# A minibinder for a GH114 TIM-barrel domain

The target was a bacterial glycoside-hydrolase family GH114 TIM-barrel domain-containing protein.

Target sequence: MAGVKRALAAAVLAGMTLAAPSLRAETPWVVYYADKEPLSAFEPYKLVVLDSEHHPPLRPLKERGKTLLGYISLGEVESHRPWYETVKGWGILSAENPNWPGSFYVDVRDKRWTELVVAELVPALLRKGFDGIFLDTLDNPPHLERTDPKAFAGMTEAAARLVTALRRHYPGIRIMQNRAYELLPQTAGVIDYALGESVTAGWDFAGGTPHLQPADDTAFQVEALTAAKRANPALEVMTLDYWNPDDAAGVARLYATERARGFSPYVATVELDRVVREPKP

Starting minibinder sequence: MEELTEEEIKEKMKEFKKLVLDFLKENGLSDKEMRVRPTAIVFYAPRKIAKKFKKYAEENGHTAFILRIDDEPETSVIIGFDEVFKDDDD

Here is the predicted structure of the unmutated complex.
Amino acid sequence: MAGVKRALAAAVLAGMTLAAPSLRAETPWVVYYADKEPLSAFEPYKLVVLDSEHHPPLRPLKERGKTLLGYISLGEVESHRPWYETVKGWGILSAENPNWPGSFYVDVRDKRWTELVVAELVPALLRKGFDGIFLDTLDNPPHLERTDPKAFAGMTEAAARLVTALRRHYPGIRIMQNRAYELLPQTAGVIDYALGESVTAGWDFAGGTPHLQPADDTAFQVEALTAAKRANPALEVMTLDYWNPDDAAGVARLYATERARGFSPYVATVELDRVVREPKP
Amino acid sequence: MEELTEEEIKEKMKEFKKLVLDFLKENGLSDKEMRVRPTAIVFYAPRKIAKKFKKYAEENGHTAFILRIDDEPETSVIIGFDEVFKDDDD
């Protein structure tokens, strides 16, 4: 009688400690903003982020079980987009982004922008066959508010409300948010993926080379992403680091570093116009 | 879903516009801020009126959405080709 009770107690404790899985298996993923790669380039990946207009045929990728996300810029509007003249006519575009000629910051506080995104831009992506959306340029609203609080009061909250509105009106789609860590306290519970772009390695535009991020910048990003995952345990954290693909050891180190954090890595060139395979040992 | 021709889209948009304009007039609302987009019409109404339009559109075989952003006295009301829209009513 006593030995059975002790054996059961020991088995429960041992079973709990032995049966606990390691950190969740990563989701192999890729981001690719072009249309020349063959279908076979995508075989290793389950999650594929593509440009909304310039991409490979979607149907063959879906037939191979890929989850497809379409790019949407929420904090800027490019002058070549069909909606540019409409948005410009609303008077809600401001300064040109100095790093992206032809792209203009948008005032996300204007509800007509949310209406356009929710009622026109997202449905157009879904009708093409995308399973969800990749939300970019959401660093802009907090940046504008910090730089000129009088002119841009409320931009951070409005950006978070835009993401929340997307989840409200599309409860079943996949949503990935790039960076915008100031929004994560509000958005982590309503997105499926949080992307850390340049967590360990970024791109030096002035020098035209990849480089390791300063250690305190990396630590800040890791803490923000980890805190979001604690707030929503179902959230998957993805990373995109930039490196020279000819430095196989450097690329392999970046994959290992991000995996050790429990993140799902992809390492690429900054152009995102080719699929860069993880090097084999 | 079956691909719609340009003429079928144009006819559907005429139906949407008539439904919206008749409804706005019946409820004493202005059409000055109504926006006609290529495949959708957007207008503004207090939330109770927006819910009334949603039911009205559904009775006529169409889908409408109430875009909830925050606690504004008026909400955005959208009617269009809304195969993928979901509305989480108040």
């Amino acid at each position: 009688m006593a030995g059975v009770k002790r054996a059961l107690a020991a088995a429960v404790l041992a079973g709990m400690t032995l049966a606990a899985p390691s950190l969740r298996a990563e989701t192999p993923w890729v981001v690719y903003y072009a249309d020349k790669e063959p279908l076979s380039a995508f075989e290793p990946y389950k999650l594929v982020v593509l440009d909304s207009e310039h991409h490979p045929p979607l149907r063959p990728l879906k037939e191979r079980g890929k989850t497809l996300l379409g790019y949407i810029s929420l904090g800027e509007v490019e002058s070549h987009r069909p909606w540019y003249e409409t948005v410009k006519g609303w008077g809600i575009l401001s300064a040109e982004n100095p790093n992206w000629p032809g792209s203009f910051y948008v005032d996300v506080r204007d509800k007509r922008w949310t209406e356009l995104v929710v009622a026109e831009l997202v449905p157009a992506l879904l009708r093409k066959g995308f399973d969800g959306i990749f939300l970019d340029t959401l660093d802009n609203p907090p940046h504008l508010e910090r730089t000129d609080p009088k002119a841009f009061a409320g931009m951070t909250e409005a950006a978070a409300r835009l993401v929340t509105a997307l989840r409200r009106h599309y409860p079943g789609i996949r949503i990935m948010q790039n960076r915008a860590y100031e929004l994560l306290p509000q958005t982590a519970g309503v997105i499926d993926y949080a992307l850390g772009e340049s967590v360990t390695a970024g791109w030096d535009f002035a020098g035209g080379t990849p480089h390791l991020q300063p250690a305190d910048d990396t630590a800040f990003q890791v803490e923000a992403l980890t805190a979001a995952k604690r707030a929503n345990p179902a959230l998957e954290v993805m990373t995109l680091d930039y490196w020279n693909p000819d430095d196989a050891a450097g690329v392999a180190r970046l994959y290992a570093t991000e995996r050790a954090r429990g993140f799902s890595p992809y390492v690429a060139t900054v152009e995102l116009d080719r699929v860069v395979r993880e090097p084999k040992p | 879903m079956e691909e719609l021709t340009e003429e079928e889209i144009k006819e559907k948009m005429k139906e949407f516009k008539k439904l919206v304009l008749d409804f706005l007039k019946e409820n004493g609302l202005s059409d000055k801020e109504m926006r006609v987009r290529p495949t959708a019409i957007v207008f503004y109404a207090p939330r109770k009126i927006a819910k009334k339009f949603k039911k009205y559109a559904e009775e006529n075989g169409h889908t409408a959405f109430i875009l909830r952003i925050d606690d504004e006295p008026e909400t955005s009301v959208i009617i269009g080709f809304d195969e993928v829209f979901k509305d989480d009513d108040d």

Every structure and every effect on binding described here came from computed models of the complex, with nothing measured.

## Loop and strand contacts with the target's helices

Let's begin with Leu67Ala in the binder, which was computed to be strongly unfavorable. Leu67 had sat in a loop, resting against the target's Thr114, Glu115 and His169. With alanine there, the binder could no longer be placed reliably on the target. A lone methyl group probably left too much of that space empty, and the starting design remained the running best.

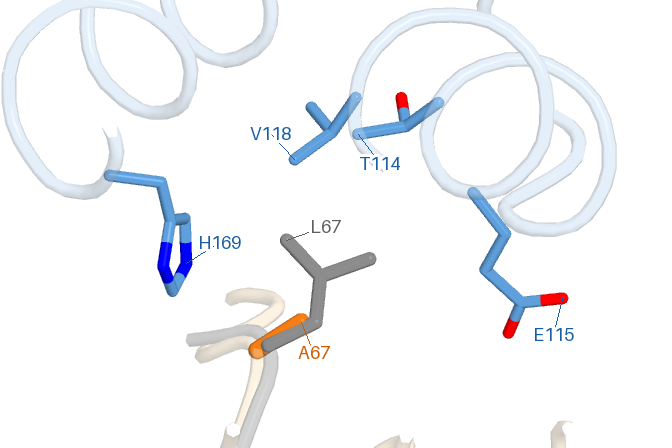
Leu67Ala laid onto the earlier pose near the target's Thr114, Glu115, Val118 and His169, with the old side chain gray, the new one orange and target residues blue. Throughout, dashed lines are the polar contacts of just the one model drawn; the discussion ignores those that don't recur across predictions.

Arg37Lys, on the binder's first strand, was also computed to be highly unfavorable. The arginine had made a hydrogen bond to the target's Thr86 and a salt bridge with its Glu120. Lysine kept the charge, yet gave no trustworthy model of the complex. So a positive charge was evidently not enough, and arginine's broad, flat end may have mattered.

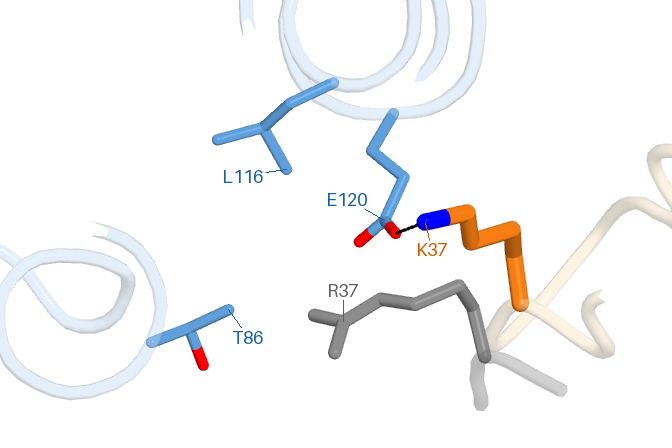
Arg37Lys with the target's Thr86, Leu116 and Glu120.

The next design, Ile69Met, was computed to be neutral and was not kept. This loop isoleucine had touched the target's Lys111 and Thr114, while methionine reached only Thr114. The binder's Lys86 also lost a backbone hydrogen bond to the target's His169. The position seemed to tolerate another greasy side chain of similar size.

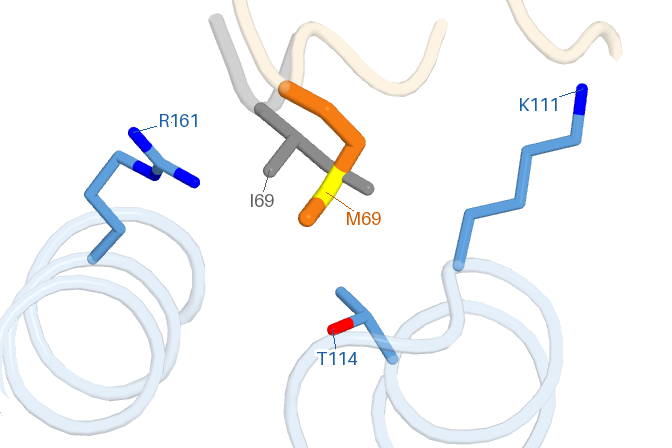
Ile69Met near the target's Lys111, Thr114 and Arg161.

Val84Phe was computed to be favorable, and it became the running best. Here we have a puzzle. The loop valine had leaned on the target's Tyr170, whereas the phenylalanine had no consistent partner on the target in this design. The contacts did not explain the gain.

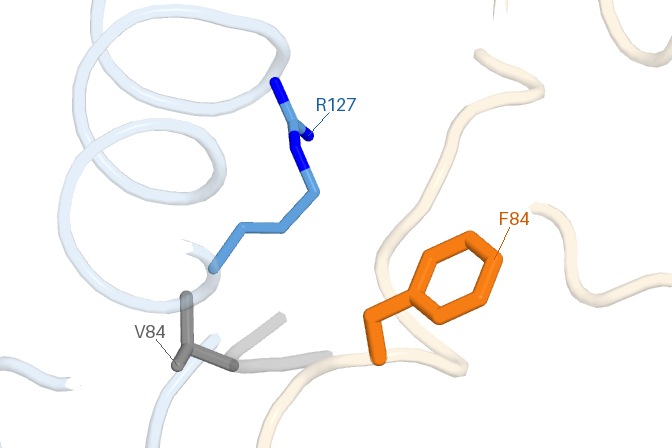
Val84Phe near the target's Arg127, with the old binder laid onto the new pose.

## The binder's 67–70 loop and third strand

With Phe84 now in place, Leu67Phe was computed to be unfavorable. The ring kept leucine's contacts with the target's Thr114, Glu115 and His169 and extended to Val118 and Ala165. But the binder's neighboring Phe65 came away from His169. Notice that touching more of the target did not help, perhaps because the rigid ring fitted the space less comfortably.

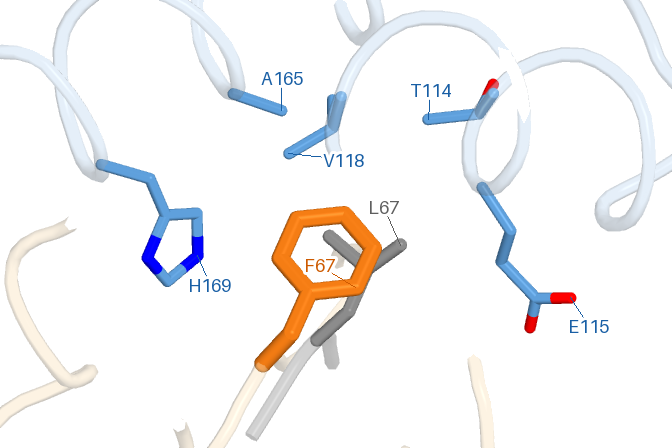
Leu67Phe among the target's Thr114, Glu115, Val118, Ala165 and His169.

For Ile79Val, on the third strand, the computed effect was negligible, and isoleucine stayed. Neither side chain made lasting contact with the target, so trimming a methyl group presumably left the interface much as it was.

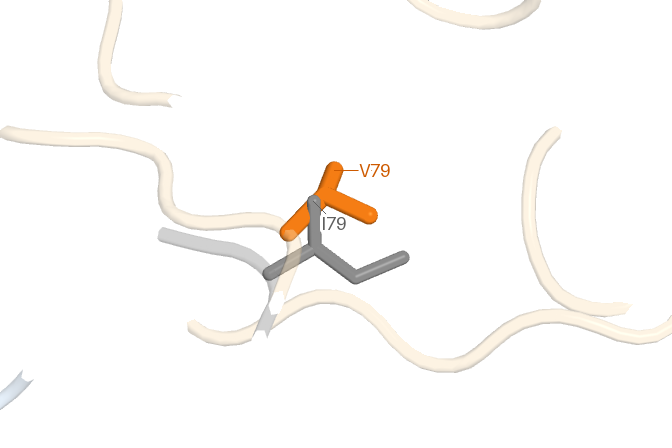
Ile79Val, with no target residue close enough to be drawn.

Ile69Lys was computed to be unfavorable. Like isoleucine in the running best, lysine lay against the target's Lys111, and it added a hydrogen bond to the backbone of Arg109. Farther off, the binder's Arg37 let go of the target's Thr86. Since uncharged methionine had been tolerated, a plausible cost was putting a positive charge beside two positive target residues.

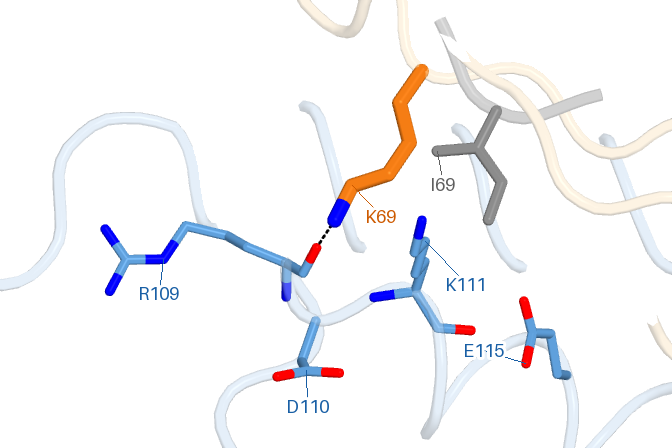
Ile69Lys with the target's Arg109, Asp110, Lys111 and Glu115.

One position along, Asp70Phe came out neutral in the computation and was set aside. Aspartate had touched the target's Arg161, and phenylalanine touched both Arg161 and Lys111. A ring can lie along such long side chains, but that may only have made up for removing a negative charge from positive surroundings.

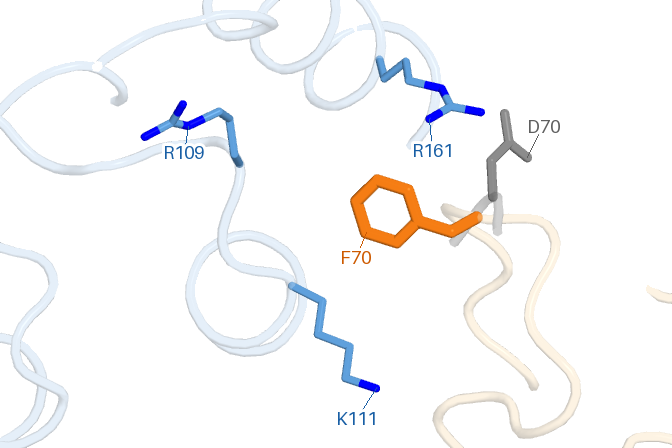
Asp70Phe near the target's Arg109, Lys111 and Arg161.

Even the conservative replacement Leu67Ile was computed to be unfavorable. Isoleucine met the target's Val118 but gave up leucine's contacts with Thr114, Glu115 and His169. Elsewhere the binder's Phe65 left His169 and its Arg37 lost the hydrogen bond to Thr86, losses that new contacts at the target's Trp90, Val118 and Glu120 apparently did not repay. The two side chains are isomers, so the likely issue was shape: isoleucine branches closer to the backbone.

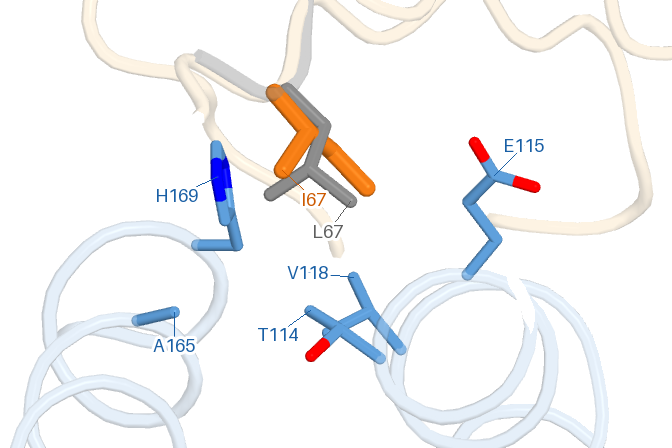
Leu67Ile among the target's Thr114, Glu115, Val118, Ala165 and His169.

## The amino terminus and the regions around binder positions 38 and 65

Now to the binder's amino terminus, where the computed effect of Glu3Arg was unfavorable. Glutamate had only grazed the target's Arg127 and Lys128, and arginine just brushed Lys128. The binder's Arg37 also shifted from the target's Thr86 to Trp90. Charge can act without close contact, so placing a positive residue near that positive pair may have been the trouble.

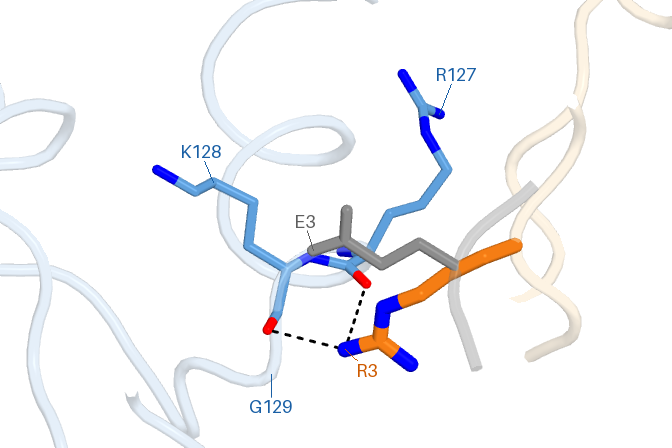
Glu3Arg near the target's Arg127, Lys128 and Gly129.

Pro38Ser was computed to make little difference and was not adopted. Proline, in the loop after the first strand, had hardly reached the target's Glu120. Serine offered a backbone NH and a hydroxyl, both of which proline lacks, and formed hydrogen bonds to that glutamate. Meanwhile the binder's Arg37 lost its Glu120 salt bridge and moved from Thr86 to Trp90, and its Arg68 engaged the target's Arg168 and His169. The gains and losses seemed to cancel.

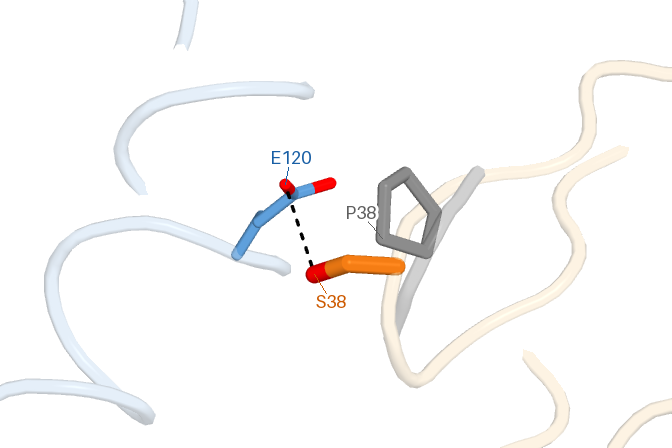
Pro38Ser beside the target's Glu120.

On the second strand, Ala40Asn was computed to be unfavorable. Alanine had made only glancing contact with the target's Ala119 and Glu120, whereas asparagine hydrogen-bonded to the Ala119 backbone and to Glu120. The binder's Arg37 traded the target's Thr86 for a salt bridge with Glu115. Why didn't the new bonds pay? Possibly the larger amide crowded the spot, or cost more to strip of water than it returned.

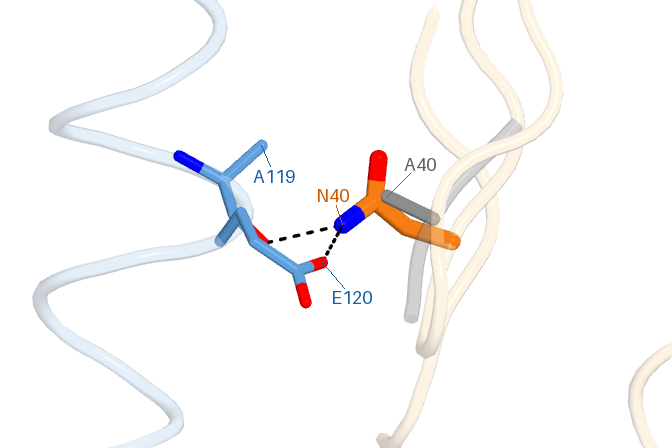
Ala40Asn beside the target's Ala119 and Glu120.

Back at position 67, Leu67Tyr was computed to be severely unfavorable. In place of leucine's fit against the target's Thr114, Glu115 and His169, there was no dependable bound arrangement at all. Phenylalanine had already fared poorly, and an added hydroxyl probably compounded the bulk with a polar group that was hard to accommodate.

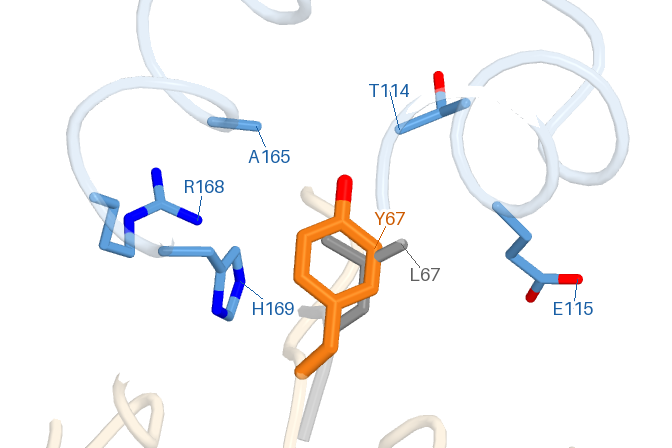
Leu67Tyr with the target's Thr114, Glu115, Ala165, Arg168 and His169.

Glu3Trp left the computed binding essentially unchanged, so the running best stood. Tryptophan lay against the target's Arg127 and Lys128, which glutamate had merely skimmed. Among other shifts, the binder's Asp82 gained a hydrogen bond to the target's Tyr170, while its Arg37 lost the one to Thr86 and its Phe65 left His169. Taken with the arginine result, this suggested that the position accepted bulk more readily than positive charge.

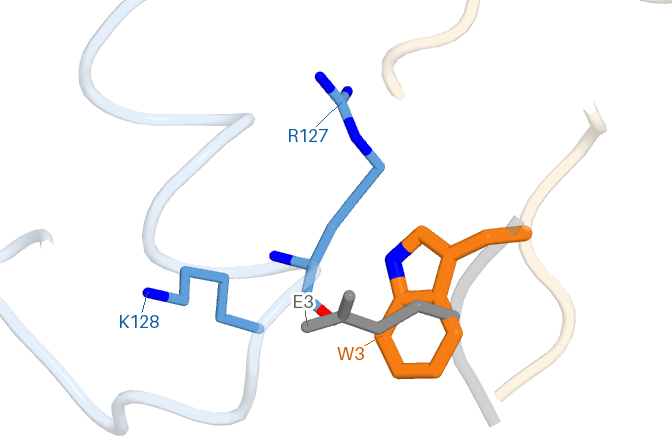
Glu3Trp near the target's Arg127 and Lys128.

Phe65Asp, in a binder loop, was computed to be very unfavorable. Phenylalanine had rested on the target's His169, and with aspartate the complex could not be modelled with any certainty. Remember, though, that the Glu3Trp design had lost that same contact at no net cost. The harm may therefore have come from putting a charge in a nonpolar spot, or from disturbing the binder's own packing.

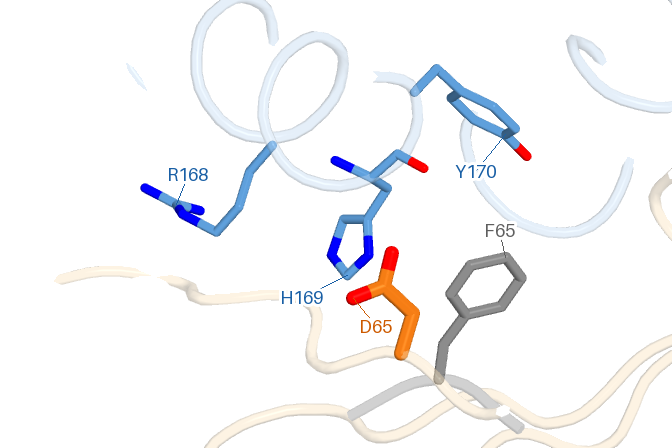
Phe65Asp with the target's Arg168, His169 and Tyr170.

## The strands facing the target's Ala119 and Glu120

Arg37Phe was computed to be strongly favorable, and it joined Phe84 in the running best. The hydrogen bond to the target's Thr86 and the salt bridge with Glu120 were gone. Instead, the ring settled against the target's Trp90, Glu115, Leu116, Ala119 and Glu120. The binder's Arg35 also reached Trp90, although near the similarly charged Arg112, and its Pro38 closed on Glu120. The binder's Phe65 and Leu67 lost touch with the target's His169 and Thr114, respectively.

Think back to lysine at this position. The likeliest reading was that the site rewarded a broad, flat group, which arginine supplied in part, lysine lacked, and phenylalanine offered in a nonpolar form suited to tryptophan and leucine neighbors.

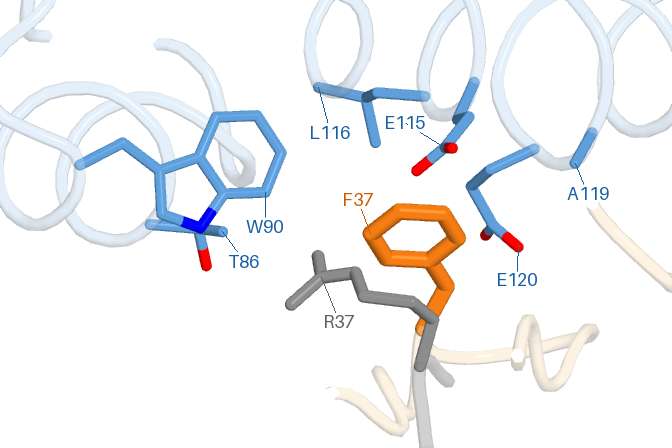
Arg37Phe with the target's Thr86, Trp90, Glu115, Leu116, Ala119 and Glu120.

On that background, Ile78Phe was computed to be favorable and was carried forward. Both side chains, on the third strand, touched the target's Ala119, and the ring may have covered that small residue better. The binder's Glu33 gained a salt bridge with the target's Lys111, and its Arg35 now lay near the positive charge of Lys111 instead of Arg112. In exchange, the binder's Phe37 left Ala119 and its Tyr44 lost a hydrogen bond to the target's Glu115. With so much moving, no single contact could be credited.

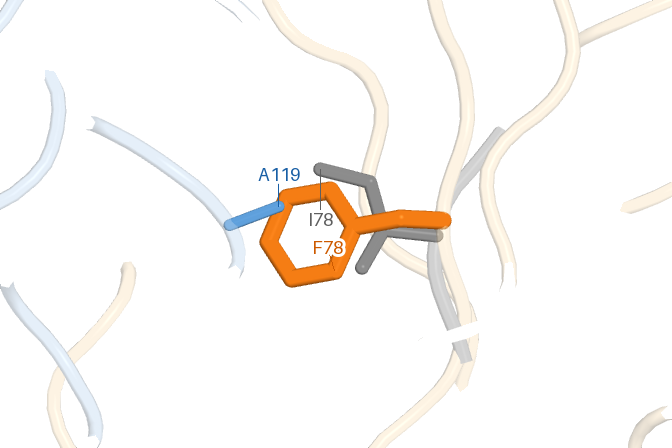
Ile78Phe beside the target's Ala119.

## What this helical face asks of a binder

The best design overall carried Arg37Phe/Ile78Phe/Val84Phe. Its modelled interface was confident, and it was computed to be far more favorable than the start.

Final minibinder sequence: MEELTEEEIKEKMKEFKKLVLDFLKENGLSDKEMRVFPTAIVFYAPRKIAKKFKKYAEENGHTAFILRIDDEPETSVFIGFDEFFKDDDD

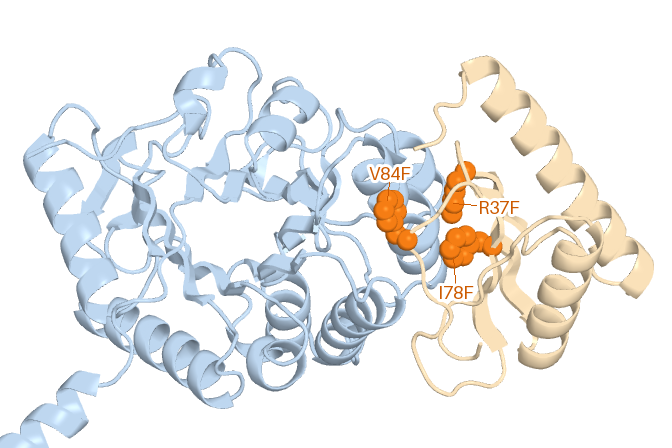
The whole final complex, with the target pale blue, the binder pale orange and the side chains that differ from the start as orange spheres.

So what should we take away? The predictions favored nonpolar cover for the target's helices. That meant phenylalanine at binder position 37, against the target's Trp90 and Leu116, and at 78, over Ala119. It also meant phenylalanine at 84, which in the final complex touched the target's Leu126 and Tyr170. At binder position 67, by the target's Val118 and His169, leucine outdid everything else tried, and position 69 suited an uncharged chain such as isoleucine or methionine.

Polar contacts surrounded this patch in the final model, though they were mostly untested. The binder's Arg35 and Ser76 held the target's Glu115, its Thr39 bonded to Glu120 and Arg127, and its Arg68 and Lys86 made backbone hydrogen bonds to His169. The binder's acidic Glu33, Asp70 and Asp88 paired with the target's Lys111, Arg161 and Arg168, respectively.

The predictions argued against lysine at binder position 37, aspartate at 65, asparagine at 40, and positive charge at 3 or 69, where the target was already positive. Added hydrogen bonds alone brought no predicted gain, and what the models favored most was a well-fitted nonpolar side chain against the target's nonpolar surface.